Researcher: A phenylalanine in a target loop lies at the heart of this site, touched by successive turns of a binder helix. The target is a SnoaL-like domain-containing protein from Hyphomonas: MPRVHSIPSAQPRMLAMVPHRTPEAVVRGRIDAWVDAWSSDACATDMEVLRPLMGKGTLNMMSDFGSDIALSDSFDTYQAIWMPVLRETFRSWQVAIASDVDIRASQSLASAAYFTLFEGETHEGTAMIQRQAVSAVWEIQDGEWRLVQEHTSVDSEGRMA

The starting design is a 63-residue minibinder: MEEAVRVVRVALREMEAFIKAAQDDPDSDGGDDDVIRFSVSDWFSYIFSLYLKAFREEQRENR

Predicted structure:
């Protein structure tokens, strides 16, 4: 490894040391973290792993399963809705990105559109799988991109194709 | 909360009974797997919609 210590350390091509990524790349990393945290391993007894990814002010979190839409305006209300039904329904679950992720970002605000696949296993061992369409808005707050709005809805098209 | 969870529990038992009835069909090799998977996705939406309705009613009653 031919490295020169007379220059500020033998740094690989400065990619690892570049201080700036595009807003889109940073937001994609936050989306990946959000989706990865949506699992029974991470959310076994509570959803606290999601809290640092969520906005500090009033949120707009919507989930649409047909005739009813869940509305949450804070982490606490979000957890109150979802934790009981997830634990009652499933012994395990996870979410994965199931499409390209379309991100449009400015310096301070980003929108994203993508699909996810929710895979759960009931306590009786039955697989319950649902493809979901996601629209999300991320906002920079105190130097961190945070999720402030999300709409999820069922995409039955993927099951019928 | 307690009522909403109970609604889910009842609906899950209905789903499991439906799936068992489909699996007990004489020709399991005839494969209702695609029909079962489609039905399970519909059950997913149904159960969660029932939950949300019951959850909302519980919140109204606890005010």
């Amino acid at each position: 490894m031919p490295r020169v210590h007379s220059i500020p350390s033998a740094q690989p091509r400065m990619l690892a040391m570049v201080p700036h990524r595009t807003p889109e790349a940073v937001v994609r990393g936050r989306i990946d973290a959000w989706v990865d945290a949506w699992s029974s391993d991470a959310c076994a007894t509570d959803m606290e792993v999601l809290r640092p990814l969520m906005g500090k002010g009033t949120l707009n979190m919507m989930s649409d399963f047909g005739s009813d839409i869940a509305l949450s305006d804070s982490f606490d209300t979000y957890q109150a809705i979802w934790m009981p039904v997830l634990r009652e329904t499933f012994r395990s679950w996870q979410v994965a990105i199931a499409s390209d992720v379309d991100i449009r970002a400015s310096q301070s605000l980003a929108s994203a559109a993508y699909f996810t696949l929710f895979e759960g296993e009931t306590h009786e061992g039955t697989a319950m799988i649902q493809r979901q369409a996601v629209s999300a808005v991320w906002e920079i707050q105190d130097g961190e991109w945070r999720l402030v709005q999300e709409h999820t809805s069922v995409d039955s098209e993927g099951r019928m194709a | 909360m307690e009522e909403a969870v109970r609604v889910v529990r009842v609906a899950l038992r209905e789903m499991e009974a439906f799936i068992k009835a489909a699996q007990d069909d004489p020709d399991s090799d005839g494969g209702d797997d695609d029909v079962i998977r489609f039905s399970v996705s519909d059950w997913f939406s149904y159960i969660f919609s029932l939950y949300l309705k019951a959850f909302r009613e519980e919140q109204r009653e606890n005010r």

How do they fit together?

Modeller: The structures and outcomes here are all computed, not measured. That phenylalanine is the target's Phe65, and every higher-numbered residue we discuss is also the target's; lower numbers are the binder's. The binder's third helix lays Phe44, Phe48, Tyr51, Leu52 and Phe55 across a hydrophobic surface that includes Phe65, Ile81, Trp82, Val85 and Phe90. Its first helix runs past Glu88 toward Glu124.

Researcher: What does R9E+F44Y do?

Modeller: It ranks far worse than the starting design, with no reliable binding pose. Arg9, on the first helix, originally forms a salt bridge with Glu88, which glutamate would probably repel. Phe44 sits among Phe65, Phe90, Phe118 and Met128, where a tyrosine hydroxyl may be costly to bury. Either replacement could be responsible.

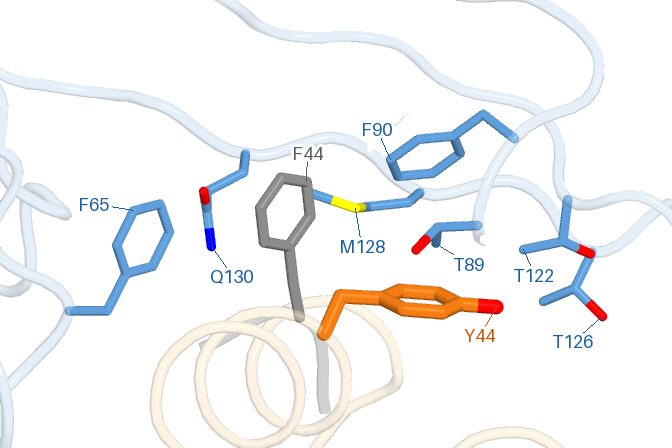
F44Y, with the old side chain gray, the new one orange and target residues, including Phe65, Phe90 and Met128, blue. The close-ups each come from a single predicted structure, whose polar contacts are dashed; only those that persist from model to model count as bonds in the text.

Researcher: And F44W+F55Y?

Modeller: This mutant ranks better and becomes the running best. Trp44 keeps the phenylalanine's neighbours and adds Val85 and Thr89, suggesting that the larger ring fills the pocket more fully. Phe48 trades Thr89 and Phe90 for Ala70, and Glu16 loses its hydrogen bond to Thr122. Tyr55 rests on Ala80 and Ile81 as Phe55 does, though its share of the gain cannot be separated out.

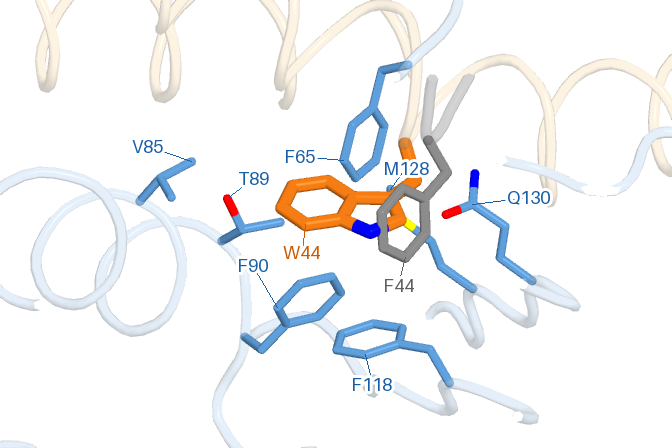
F44W among the target's Phe65, Val85, Thr89, Phe90 and Phe118.

Researcher: How does V40R+S45A compare with that?

Modeller: It ranks about the same, so neither replacement is kept. In the loop before the third helix, Val40 touches Met128; arginine also reaches Thr126 and hydrogen-bonds to the Ala127 backbone. Within that helix, alanine removes Ser45's hydrogen bond to Gln130. The gain and loss may cancel, or both may matter little.

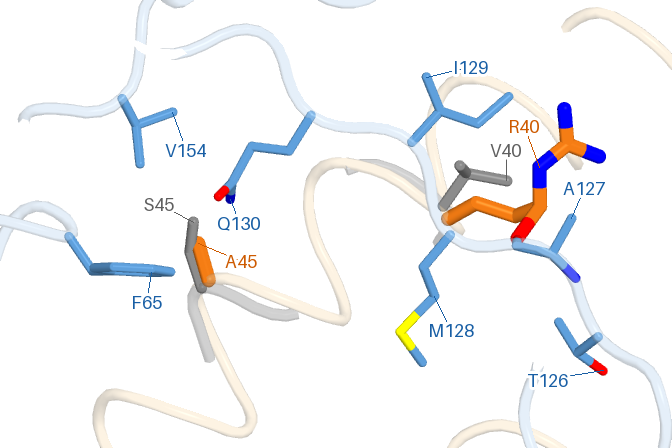
V40R+S45A beside the target's Thr126, Ala127, Met128 and Gln130.

Researcher: What about E16D+V40R?

Modeller: Predicted binding is essentially unchanged, and the running best stays. Glu16, on the first helix, lies against Glu124 and hydrogen-bonds to Thr126, whereas the shorter aspartate hardly reaches either. Arg40 meets Thr126 in place of valine's contact with Met128, and the Ser41 backbone gains a hydrogen bond to Gln130, perhaps compensating.

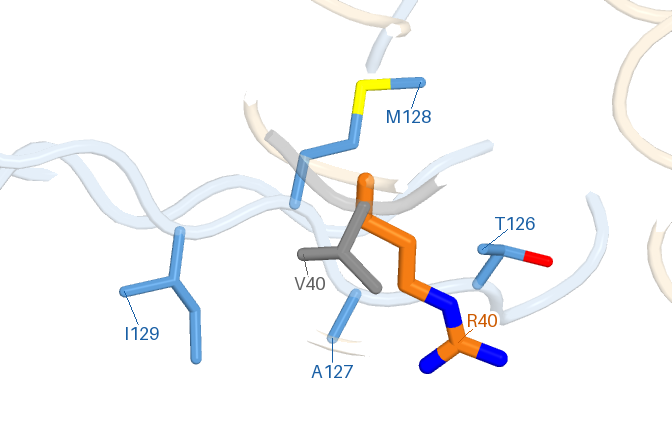
V40R near the target's Thr126, Ala127, Met128 and Ile129.

Researcher: What happens with V5L+S41R?

Modeller: The pair is predicted to improve binding, and both replacements join the running best. On the first helix, Val5 contacts Glu88, while the longer leucine also covers Pro84, plausibly burying more nonpolar surface. Loop residue 41 only grazes the target as either serine or arginine. Val40 leaves Met128 and Tyr51 leaves Pro84. The contacts point toward Leu5, but no mutant isolates it.

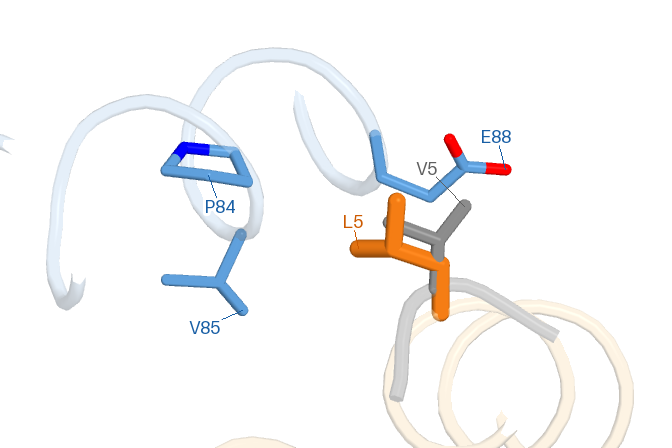
V5L with the target's Pro84, Val85 and Glu88.

Researcher: And R9Y+Y55L on that background?

Modeller: It ranks far worse. Tyr9 cannot reproduce arginine's salt bridge and scarcely meets Glu88. Leu55 still contacts Ile81, as tyrosine does, but Phe48 loses its own contact there. The missing charge pair is a plausible cause, although removing the ring at 55 may also count.

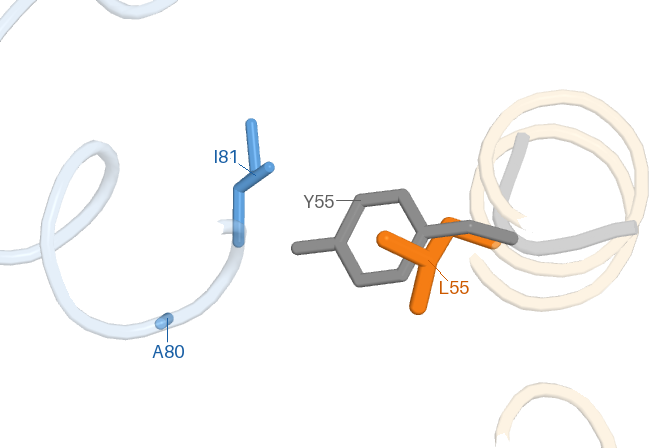
Y55L beside the target's Ala80 and Ile81.

Researcher: How does F48W+Y51E fare?

Modeller: Predicted binding is severely impaired, and the binder's placement becomes uncertain. In the running best, Phe48 nestles among Phe65, Ala70, Ile81, Trp82 and Val85, perhaps leaving no room for tryptophan. Tyr51 covers Ile81 and Val85 and hydrogen-bonds to the Ile81 backbone; glutamate would bring a charge onto that greasy patch.

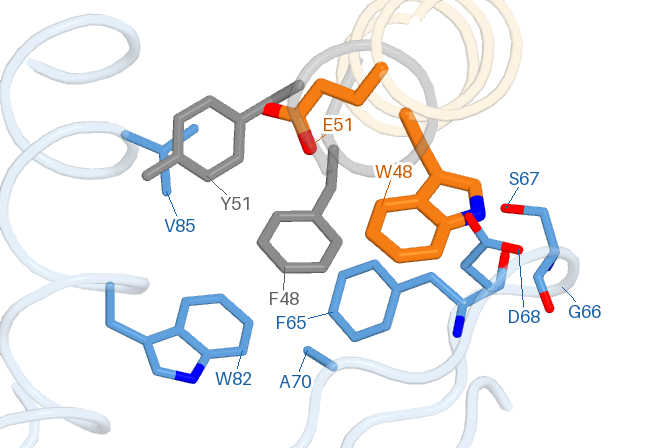
F48W+Y51E laid onto the earlier design's pose, with the target's Phe65, Ala70, Trp82 and Val85.

Researcher: What is the effect of M1D+R56H?

Modeller: The ranking is much worse. At the binder's N-terminus, Met1 leans on Pro84, while aspartate finds no lasting partner. On the third helix, Arg56 forms a salt bridge with Asp68, which the shorter, mostly neutral histidine only brushes. Both losses could contribute.

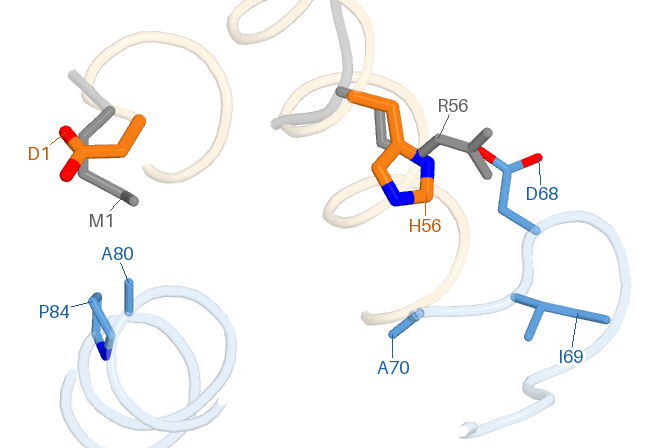
M1D+R56H with the target's Asp68, Ile69, Ala70 and Pro84.

Researcher: And L12R+Y55F?

Modeller: That ranks far below the running best. Leu12, on the first helix, rests on Thr89. Arginine keeps that contact and adds salt bridges to Glu88 and Glu124, while Phe55 retains Ile81 and adds Ala80. However, Glu16 ends up near the like-charged Glu124, Met15 loses Thr126 and Met128, and Trp44 loses Val85. Those costs may outweigh the new charge pairs.

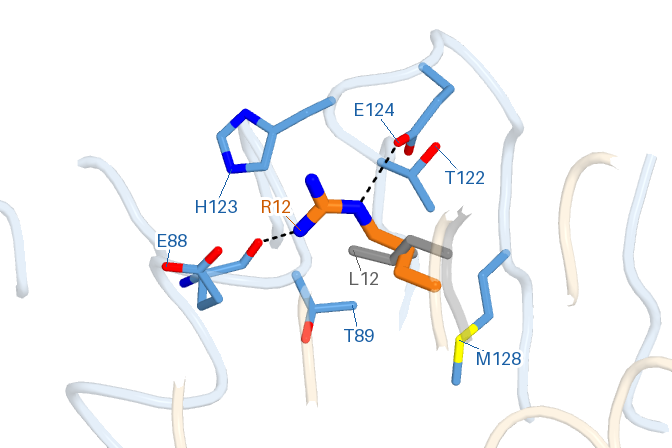
L12R among the target's Glu88, Thr89, His123 and Glu124.

Researcher: Where does S45K+L52M land?

Modeller: It ranks worse. Ser45 touches Phe65 and hydrogen-bonds to Gln130, but lysine lies against Gly66 instead. Met52 keeps leucine's contacts with Asp68 and Ala70 and adds Ile81. Meanwhile Trp44 loses Phe118 and Phe48 loses Ile81, so the longer side chains may unsettle the neighbouring rings.

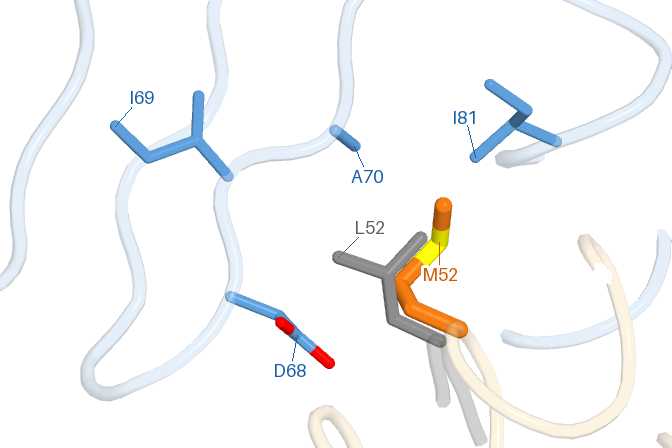
L52M beside the target's Asp68, Ala70 and Ile81.

Researcher: What about W44Y+S49W?

Modeller: This is predicted to impair binding greatly, leaving no dependable pose. Tyrosine probably fills less of Trp44's hydrophobic pocket, and both mutants carrying Tyr44 fare badly, though each has another replacement. Here that one swaps the third helix's small Ser49, hydrogen-bonded to Ser67, for a ring that may crowd the target loop.

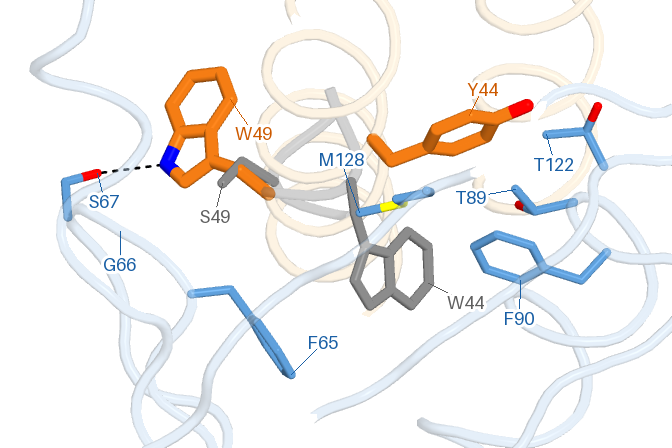
W44Y+S49W with the target's Phe65, Ser67, Phe90 and Met128.

Researcher: How about L5Q+I19L?

Modeller: It ranks far worse, and the complex cannot be modelled with confidence. Glutamine would put a polar amide where Leu5 covers Pro84 and Glu88. Ile19, farther along the first helix, only skims Thr126, so leucine there might act through the binder's own packing. The contacts do not readily explain so large a drop.

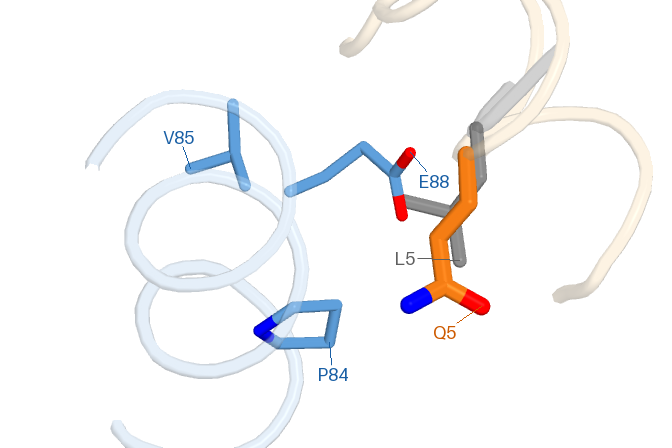
L5Q near the target's Pro84, Val85 and Glu88.

Researcher: What does V8L+E16R give?

Modeller: A much worse ranking, with a shifted pose. On the first helix, Leu8 adds Pro84 and Val85 to valine's contact with Glu88. Arg16 gains a salt bridge to Glu124 but gives up the hydrogen bond to Thr126. Met1 leaves Pro84, and Met15 leaves Thr126 and Met128, so the local gains seem to come at the expense of the overall fit.

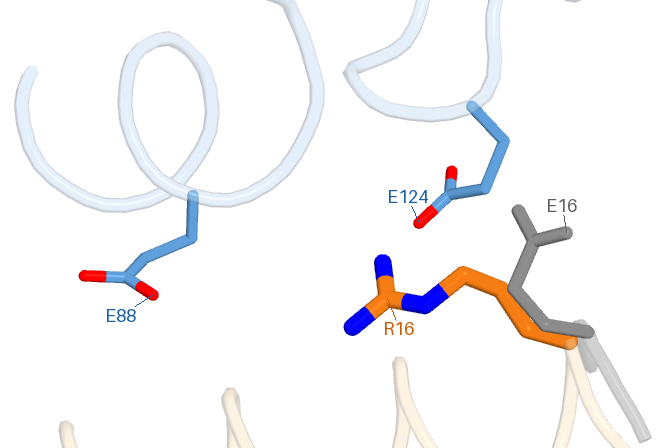
E16R with the target's Glu88 and Glu124, the old binder laid onto the new pose.

Researcher: And V40T+Y55E?

Modeller: Predicted binding falls sharply, and no trustworthy pose emerges. Val40 touches Met160 in the running best, and threonine is similar in size. Since position 40 accepts arginine in other mutants, the likelier cause is exchanging Tyr55's ring for a carboxylate beside the nonpolar Ile81.

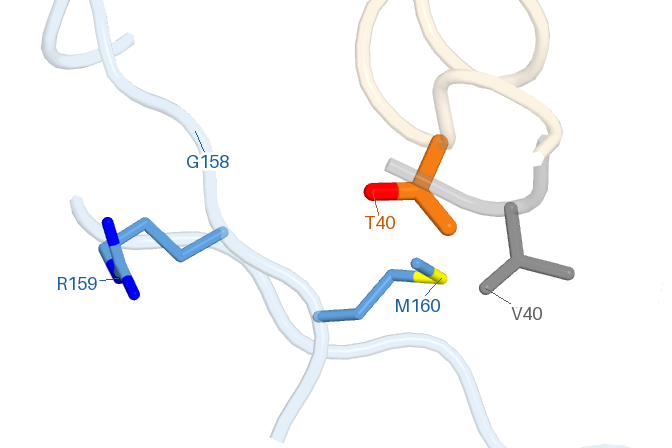
V40T laid onto the earlier design's pose, near the target's Gly158, Arg159 and Met160.

Researcher: How does E16D+V40Q rank?

Modeller: About level with the running best, which stays. Asp16 again loses the hydrogen bond to Thr126 and hardly meets Glu124, while Gln40 gives up Met160 without finding a stable substitute. Neither original contact appears essential.

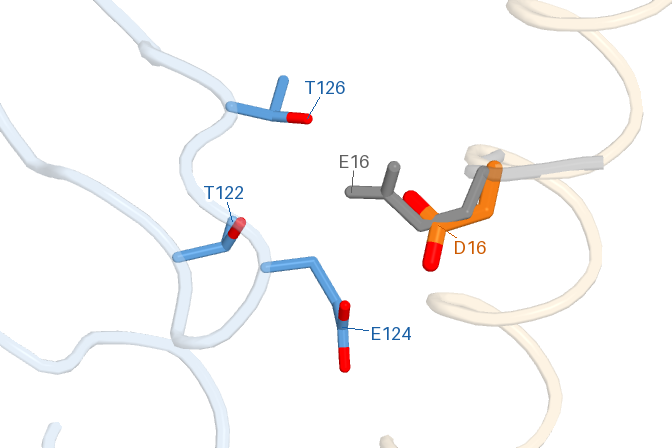
E16D beside the target's Thr122, Glu124 and Thr126.

Researcher: What happens with M15I+Y55Q?

Modeller: The mutant ranks far worse. Met15, on the first helix, spans Thr126 and Met128; the shorter, branched isoleucine keeps only Met128. Gln55 loses tyrosine's contact with Ile81 and merely grazes Ala80, and Trp44 loses Val85. Thinner packing at both ends of the interface may explain the result.

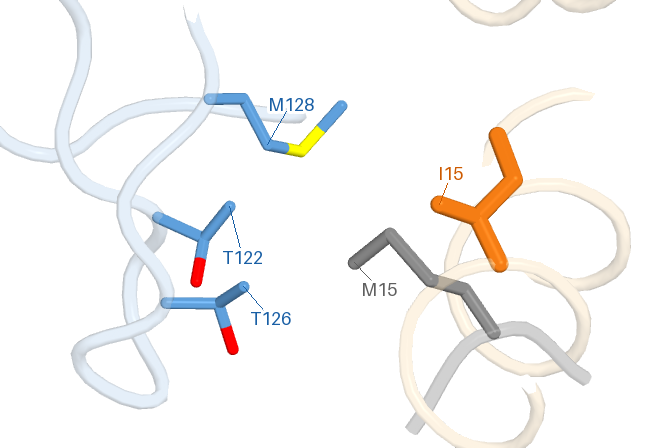
M15I with the target's Thr122, Thr126 and Met128.

Researcher: And Y51L+Y55N?

Modeller: Together they are predicted to impair binding severely, with no credible pose. Both tyrosines lie against Ile81 in the running best. Leucine remains hydrophobic but lacks a hydroxyl to bond with the Ile81 backbone, and asparagine is small and polar, so the grip on this target helix probably weakens.

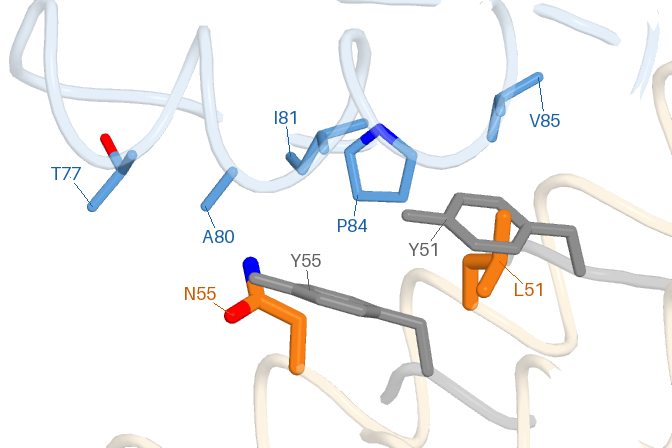
Y51L+Y55N along the target's Ala80, Ile81, Pro84 and Val85.

Researcher: What about R9V+L52Y?

Modeller: It ranks much worse. Val9 still touches Glu88 but cannot pair with its charge. Tyr52 keeps Asp68 and Ala70 and adds Ile81, yet Arg56 loses its salt bridge to Asp68, possibly displaced by the ring. Extra packing apparently does not make up for the lost charge pairs.

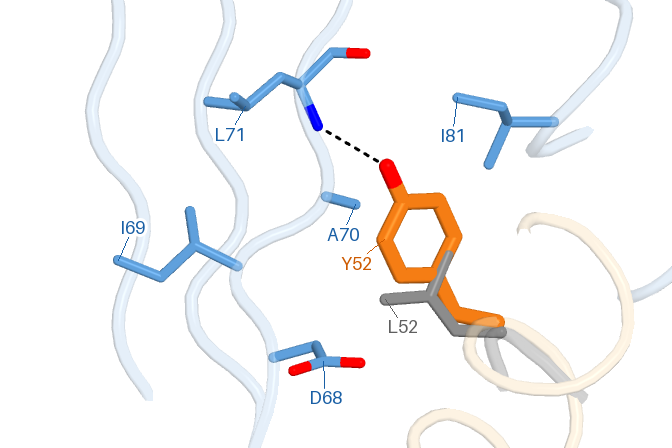
L52Y near the target's Asp68, Ala70 and Ile81.

Researcher: How does R9I+L12K do?

Modeller: Far worse in rank, with the pose unresolved. Isoleucine removes the charge that Arg9 offers Glu88, and lysine puts one where Leu12 rests on Thr89. Moving the positive charge one helical turn seems not to preserve its role, though either replacement alone might be harmful.

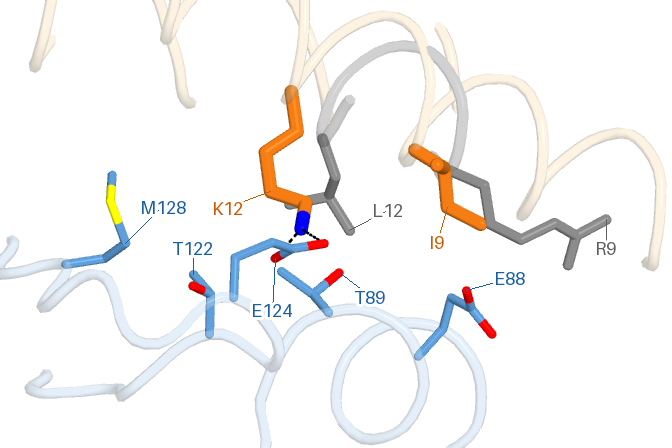
R9I+L12K with the target's Glu88, Thr89 and Glu124.

Researcher: Which design is best overall?

Modeller: The one carrying V5L+S41R+F44W+F55Y, which ranks better than the start and has a confidently predicted interface: MEEALRVVRVALREMEAFIKAAQDDPDSDGGDDDVIRFSVRDWWSYIFSLYLKAYREEQRENR

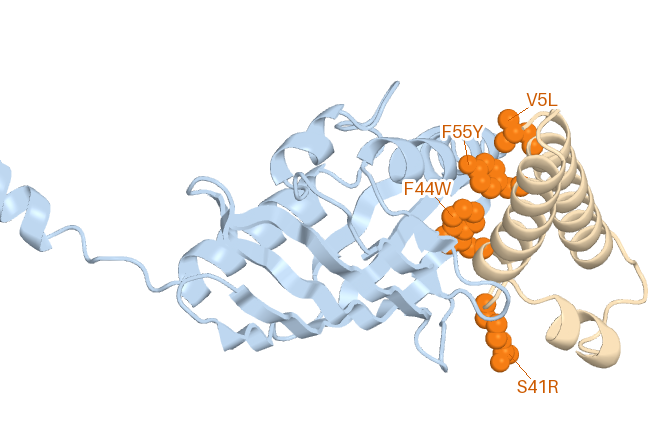
The final complex, with the target pale blue, the binder pale orange and the side chains that differ from the start as orange spheres.

Researcher: So what does this target want from a binder?

Modeller: The predictions favor an aromatic face on the third helix: tryptophan at 44 in the pocket lined by Phe65, Phe90 and Phe118, phenylalanine at 48 beside Trp82, and tyrosines at 51 and 55 over Ile81. Between them, they favor small hydrogen-bonding serines at 45 and 49 and leucine at 52. Arginines at 9 and 56 pair with Glu88 and Asp68, while Met1, Leu5, Leu12 and Met15 supply nonpolar packing around the rim. Position 40 looks tolerant, and 16 accepts either acidic residue.

Because the replacements come in pairs, these individual preferences are inferences. The predictions argue against removing those arginines, putting charged or small polar groups in place of the rings, using tyrosine at 44, and adding bulk or salt bridges that displace existing packing.